# Substitutions in a minibinder against a Dojkabacteria tail protein

The target is a tail protein from Candidatus Dojkabacteria bacterium.

Target sequence: MGRSNIHAELHQGQESLNDPGDAGTIIVDKDLQMCEMVSGESAETRTLKAPTRAGIRLALRLLTDGGGEIIVHAAEGFNRDEETDATFADAGDLLSLISVTTTTGYRWEVIDGNIGVTLA

Starting binder sequence: DLSELWEAHERRLNEAESPEEARREHKEIRRRFWELIQSDDPKIREQAARLLSEAIRQFARKYKGLQ

Predicted complex (target, then binder):
């Protein structure tokens, strides 16, 4: 019988970004990335750098909950200008994003949903 | 020590006379904590990050729909 072709191989293409750690910067320049973060016992931060073009898909996930929360800051906002902080508190919290064009550049927007992440 | 800043924030939030006043206080305390997260003192950075997280969660619970 026939085998899966190149099309099936592309469906498995999501790649991992390294978690940069407390106060680290997440830089996304390639589509279909996932950043799985590991929290320690204390609250931590990350900065999510603005996307460089529209159409980049990114997932941010809290993989291991060490007890502390992780606050991800995007200066250009998530969805709207006023939602610049995404708080991940429990293992499995997930924020799925796509980059979009704005009048001044690009911004991340939630696309498929938000599991447990508080946006402010 | 950020305890006094936090207590003042909670007082101002409880005394807010309108949703708009509460939203302004929330934005201001987030701005202050993000500045403090840049401190050279690791104890201040850690406390600021923790209090920032608490401010976000408290506001979401108390003022759902105002963001």
């Amino acid at each position: 019988m026939g085998r899966s072709n190149i099309h099936a191989e592309l469906h498995q293409g999501q790649e991992s970004l390294n978690d940069p750690g407390d106060a680290g910067t997440i830089i996304v320049d390639k589509d279909l990335q996932m950043c799985e973060m590991v929290s320690g016992e204390s609250a931590e931060t990350r900065t999510l750098k603005a996307p460089t073009r529209a159409g980049i898909r990114l997932a941010l996930r809290l993989l291991t909950d060490g007890g502390g929360e992780i606050i991800v800051h995007a200066a250009e906002g998530f969805n709207r200008d006023e939602e610049t902080d995404a708080t991940f508190a429990d293992a499995g919290d997930l924020l799925s994003l796509i980059s979009v064009t704005t009048t001044t550049g690009y911004r991340w927007e939630v696309i498929d949903g938000n599991i447990g992440v508080t946006l402010a | 020590d950020l305890s006094e800043l936090w207590e003042a924030h909670e007082r101002r939030l409880n005394e807010a006379e309108s949703p708009e006043e509460a939203r302004r206080e929330h934005k201001e305390i987030r701005r202050r904590f993000w500045e403090l997260i840049q401190s050279d003192d690791p104890k201040i950075r850690e406390q600021a990050a923790r209090l920032l997280s608490e401010a976000i969660r408290q506001f979401a619970r108390k003022y759902k729909g105002l963001q």

All structures and binding outcomes here are computed predictions, not measurements.

## Round 1: W34->F

On this prediction, W34->F would make binding weaker. The substitution shrinks an aromatic side chain in the binder's second helix. Neither version can be placed reliably on the target, so there are no contacts to explain the difference, and the starting design stays.

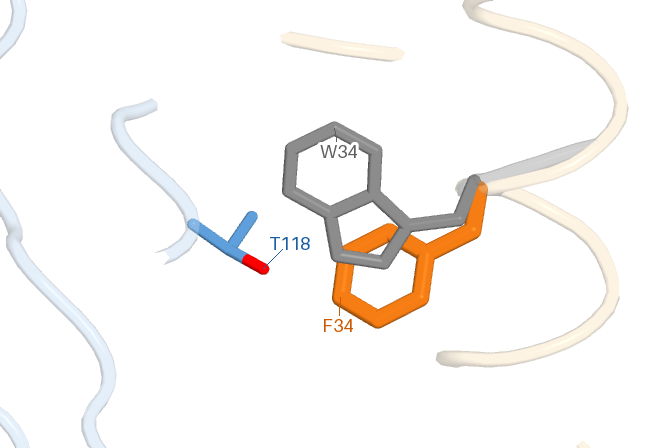
W34->F near target T118, with the old binder laid onto the new pose, the old side chain gray, the new one orange and target residues blue. Only one of the repeated predictions is pictured each time, with dashes for its possible hydrogen bonds; the discussion ignores those that don't recur across predictions.

## Round 2: L52->P

Here L52->P lowers predicted binding. The binder's position is uncertain both before and after. Proline lacks the backbone NH that a helix needs for hydrogen bonding, so it may disrupt the third helix, and L52 stays.

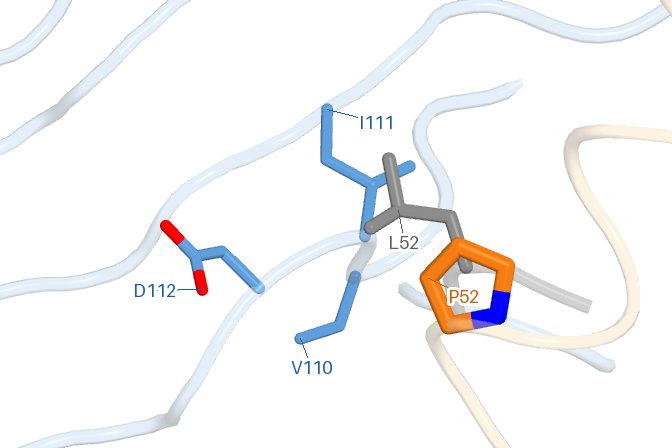
L52->P near target V110, I111 and D112, with the old binder laid onto the new pose.

## Round 3: E46->H

Scoring E46->H suggests far better binding to the target. The binder now settles into a well-defined position, where H46, in its third helix, hydrogen bonds to target D22 and rests against target S42. Glutamate would probably be repelled by D22, whereas histidine removes that negative charge and can donate a hydrogen bond. This becomes the best design so far.

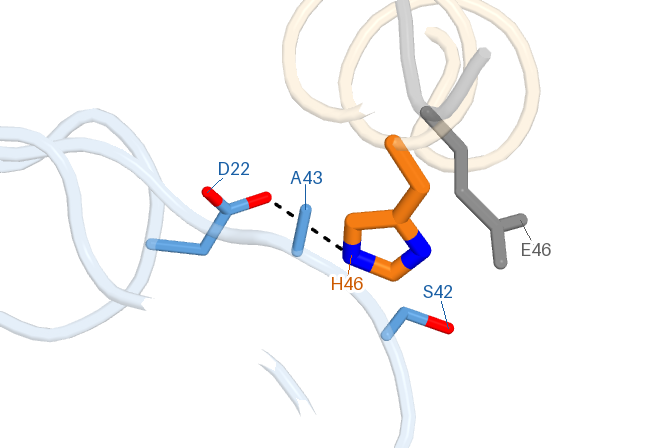
E46->H with target D22, S42 and A43.

## Round 4: W34->F

Binding is evaluated for W34->F again, now with H46 present, and the prediction is that it hurts badly. Binder W34 lies against target T45, I71, H73 and D85, and hydrogen bonds to D85. With phenylalanine, the model no longer finds a dependable binding position. The smaller ring probably covers too little of this patch, and it cannot donate a hydrogen bond. W34 stays.

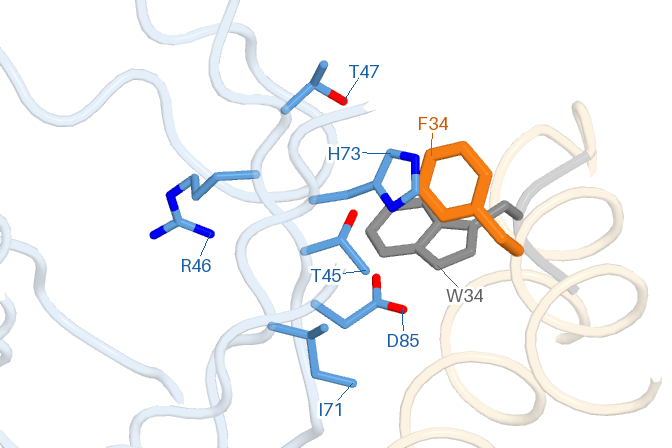
W34->F with target T45, R46, T47, I71, H73 and D85.

## Round 5: R45->Y

The modelled interface after R45->Y is plausibly much less stable. Binder R45, next to H46 in the third helix, forms a salt bridge with target D22. Tyrosine has no positive charge to offer that aspartate, which may be why the binder's placement becomes uncertain. The arginine is kept.

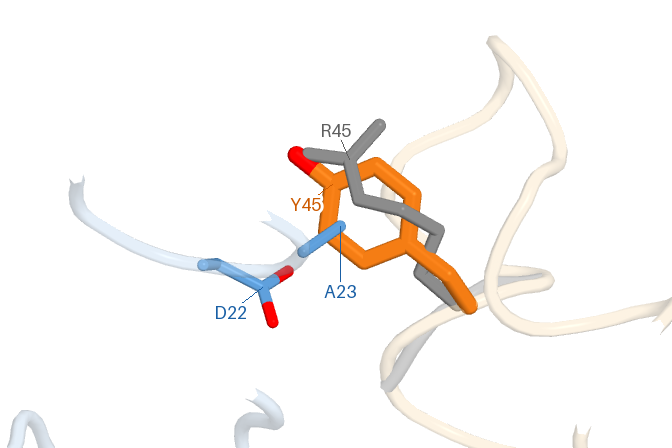
R45->Y near target D22 and A23, with the variant laid onto the earlier design's pose.

## Round 6: I37->F

On this prediction, I37->F would make binding much weaker. Binder I37 sits one helical turn from W34 and also touches target T45. The phenylalanine variant has no reliable fit to the target, perhaps because a rigid ring needs more room than this spot allows. The substitution is dropped.

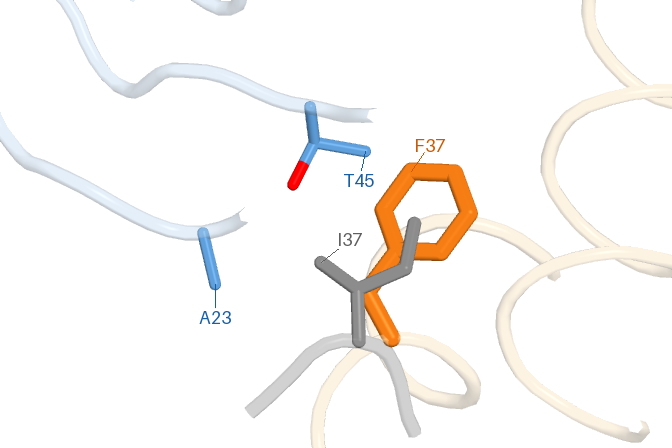
I37->F with target A23 and T45.

## Round 7: W34->T

Here W34->T sharply lowers predicted binding. Threonine is far too short to span the target patch that tryptophan covers, from T45 and I71 to H73 and D85, and the complex again becomes poorly defined. A small hydrogen-bonding group appears to be no replacement for the broad ring, so W34 remains.

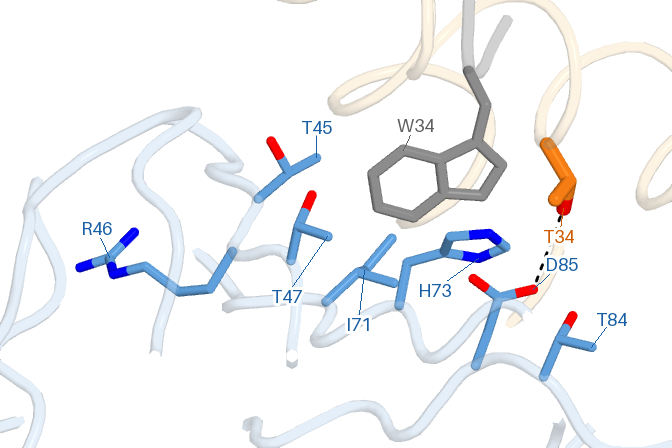
W34->T with target T45, R46, T47, I71, H73, T84 and D85.

## Round 8: R30->K

Scoring R30->K suggests poorer binding to the target. Binder R30, in the second helix, forms a salt bridge with target D85 and hydrogen bonds to T84 and the backbone of A120. Lysine keeps all of these and adds a hydrogen bond to the backbone of target E82.

Elsewhere, binder S53 gains contact with target I71, but W34 no longer lies snugly against I71 and D85. That shift may outweigh the gains, although the contacts do not settle it. R30 stays.

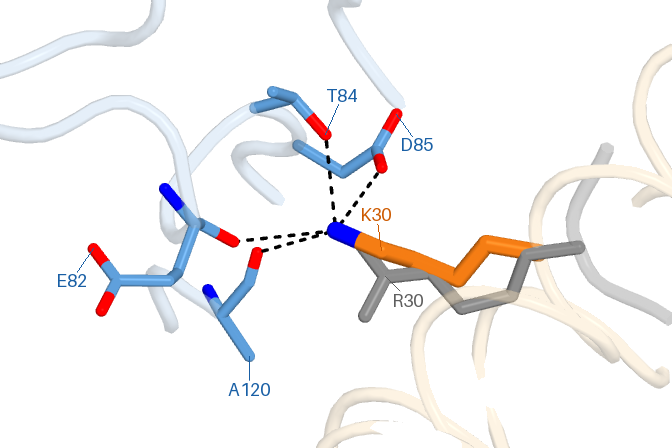
R30->K with target E82, T84, D85 and A120.

## Round 9: S53->R

Binding is evaluated for S53->R, which is predicted to hurt it greatly. Binder S53, in the third helix, sits against target E69 and hydrogen bonds to it. Arginine's charge would suit a glutamate, yet the variant cannot be docked with confidence. A long side chain probably crowds a place where serine just fits, and S53 is retained.

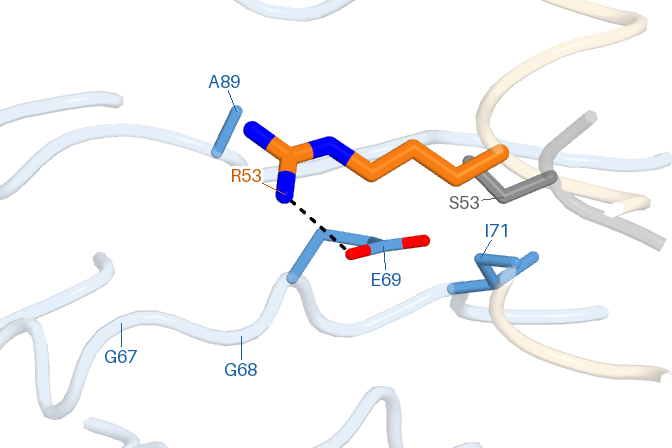
S53->R with target G67, G68, E69, I71 and A89.

## Round 10: R57->Y

The computed interface after R57->Y is plausibly less stable. Binder R57, a turn beyond S53, forms a salt bridge with target E69, while tyrosine makes no lasting contact with the target. Losing the charge pair is the likely cost, so R57 stays.

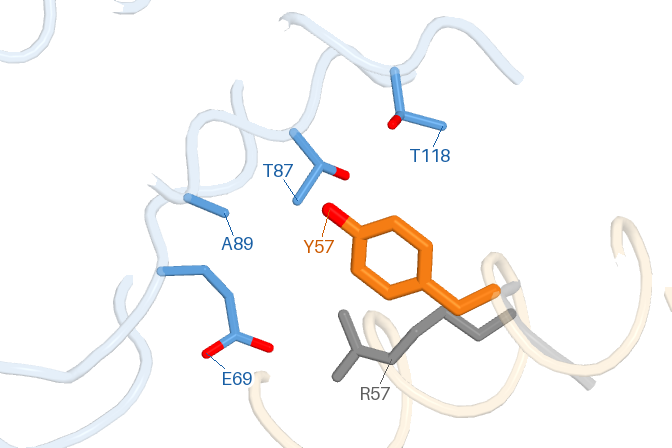
R57->Y with target E69, T87, A89 and T118.

## Round 11: A60->I

On this prediction, A60->I would make binding stronger. Binder A60, further along the third helix, has no consistent contact with the target. Isoleucine reaches just far enough to brush target T118 and A120, while binder W34 loses its contact with target I71. A little extra nonpolar surface against the target's last strand may help, though such light contact is a tentative explanation. The design with H46 and I60 is now the best so far.

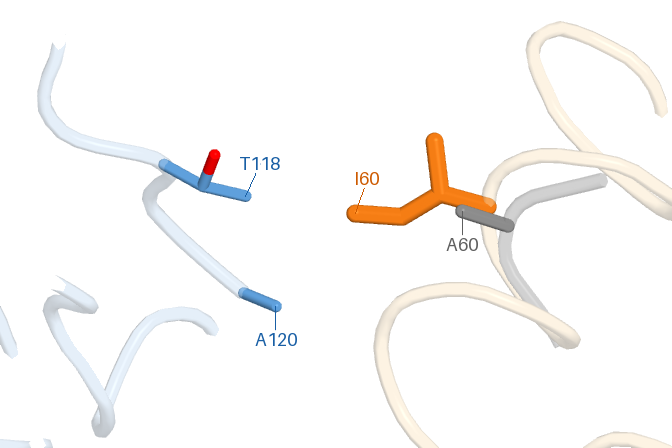
A60->I with target T118 and A120.

## Round 12: W34->F

Here W34->F, tried with both H46 and I60 in place, greatly lowers predicted binding. This time the variant has a defined position, which shows what changes. Tryptophan touches target T45, H73 and D85 and hydrogen bonds to D85, whereas phenylalanine reaches only H73. Binder I60 settles more firmly against target A120 as binder R30 loses its close fit there. The reduced reach at position 34 is the likely problem, and W34 stays.

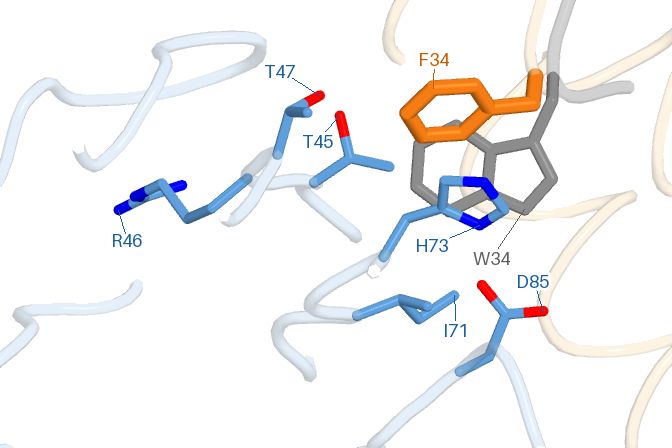
W34->F with target T45, R46, T47, I71, H73 and D85.

## Round 13: R23->E

Scoring R23->E suggests poorer binding to the target. Neither side chain at this position in the binder's second helix makes a persistent target contact, although binder R30 stops resting against target A120. Reversing the charge may be unfavorable near such an acidic target surface, an effect that needs no direct contact. R23 is kept.

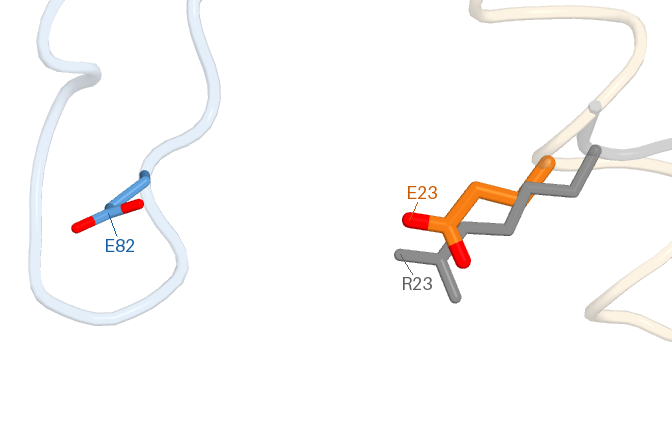
R23->E with target E82.

## Round 14: W34->R

Binding is evaluated for W34->R, and the model indicates that it hurts severely. Arginine could in principle pair with target D85, but the binder loses its well-defined position. As with the other replacements, the likely shortfall is tryptophan's wide, rigid face, which lies across target T45, H73 and D85. W34 stays.

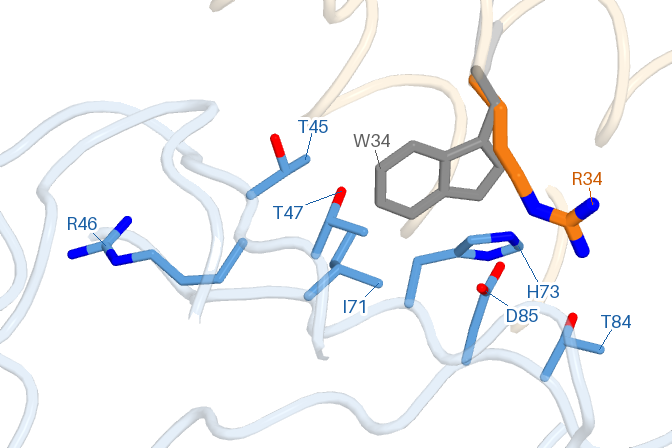
W34->R near target T45, R46, T47, I71, H73, T84 and D85, with the variant laid onto the earlier design's pose.

## Round 15: R23->K

The predicted interface after R23->K is plausibly about as stable as before. Like arginine, lysine makes no regular contact with the target. Binder R30 shifts against target T84 and gives up its salt bridge with D85 and its contacts with A120, at no apparent net cost. Together with the glutamate result, this suggests that charge matters more than shape at position 23. The best design so far is unchanged.

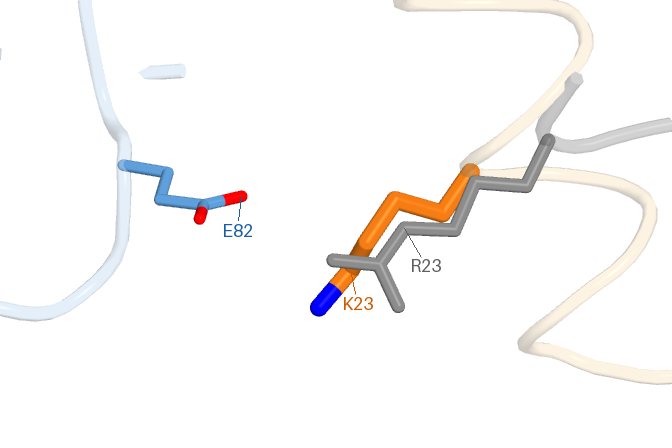
R23->K with target E82.

## Round 16: I37->T

On this prediction, I37->T would make binding stronger. Threonine keeps isoleucine's contact with target T45, using a smaller, more polar side chain. Since phenylalanine fares so poorly here, the site may simply prefer less bulk.

The contacts alone do not explain the gain: binder W34 loses its hydrogen bond and contact with target D85, and binder I56 comes away from target A120. That hydrogen bond is therefore unlikely to be the whole reason tryptophan is favored. T37 is carried forward.

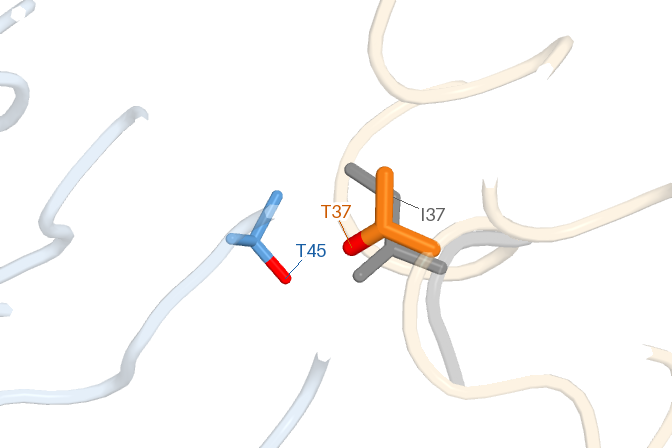
I37->T with target T45.

## The best design overall

The best design combines E46->H, A60->I and I37->T. It is predicted to bind far better than the starting design, with a confidently modelled interface.

Final binder sequence: DLSELWEAHERRLNEAESPEEARREHKEIRRRFWELTQSDDPKIRHQAARLLSEAIRQFIRKYKGLQ

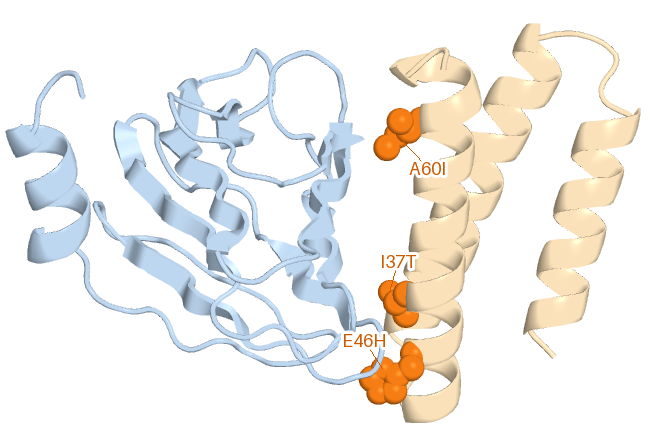
The whole final complex, with the target pale blue, the binder pale orange and the side chains that differ from the start as orange spheres.

## What this target wants from a binder

The predictions favor positive or hydrogen-bonding side chains facing the target's acidic residues. Binder H46 brings the large gain, and in the final model it lies against target D22 and S42 and hydrogen bonds to the backbone of A43. Binder R45 pairs with target D22, R57 with E69, and R30 with D85 while also bonding to the backbone of A120. Binder K64 pairs with target E83, though it is never varied.

Against the target's strands, side chain size appears decisive. The models favor tryptophan at binder position 34, across target T45 and H73, a compact threonine at 37 against T45, and isoleucine at 60 against A120. Position 53 suits a small serine that hydrogen bonds to target E69. Binder A49 also touches target A43 and E44, L52 touches I71, and I56 touches D85, but none of these contacts is tested directly.

The predictions argue against replacing binder W34, adding bulk at 37 or 53, trading the arginines at 45 or 57 for tyrosine, and putting proline at 52. They also disfavor glutamate at 23 or 46. Lysine serves about as well as arginine at 23, but at 30 they favor arginine.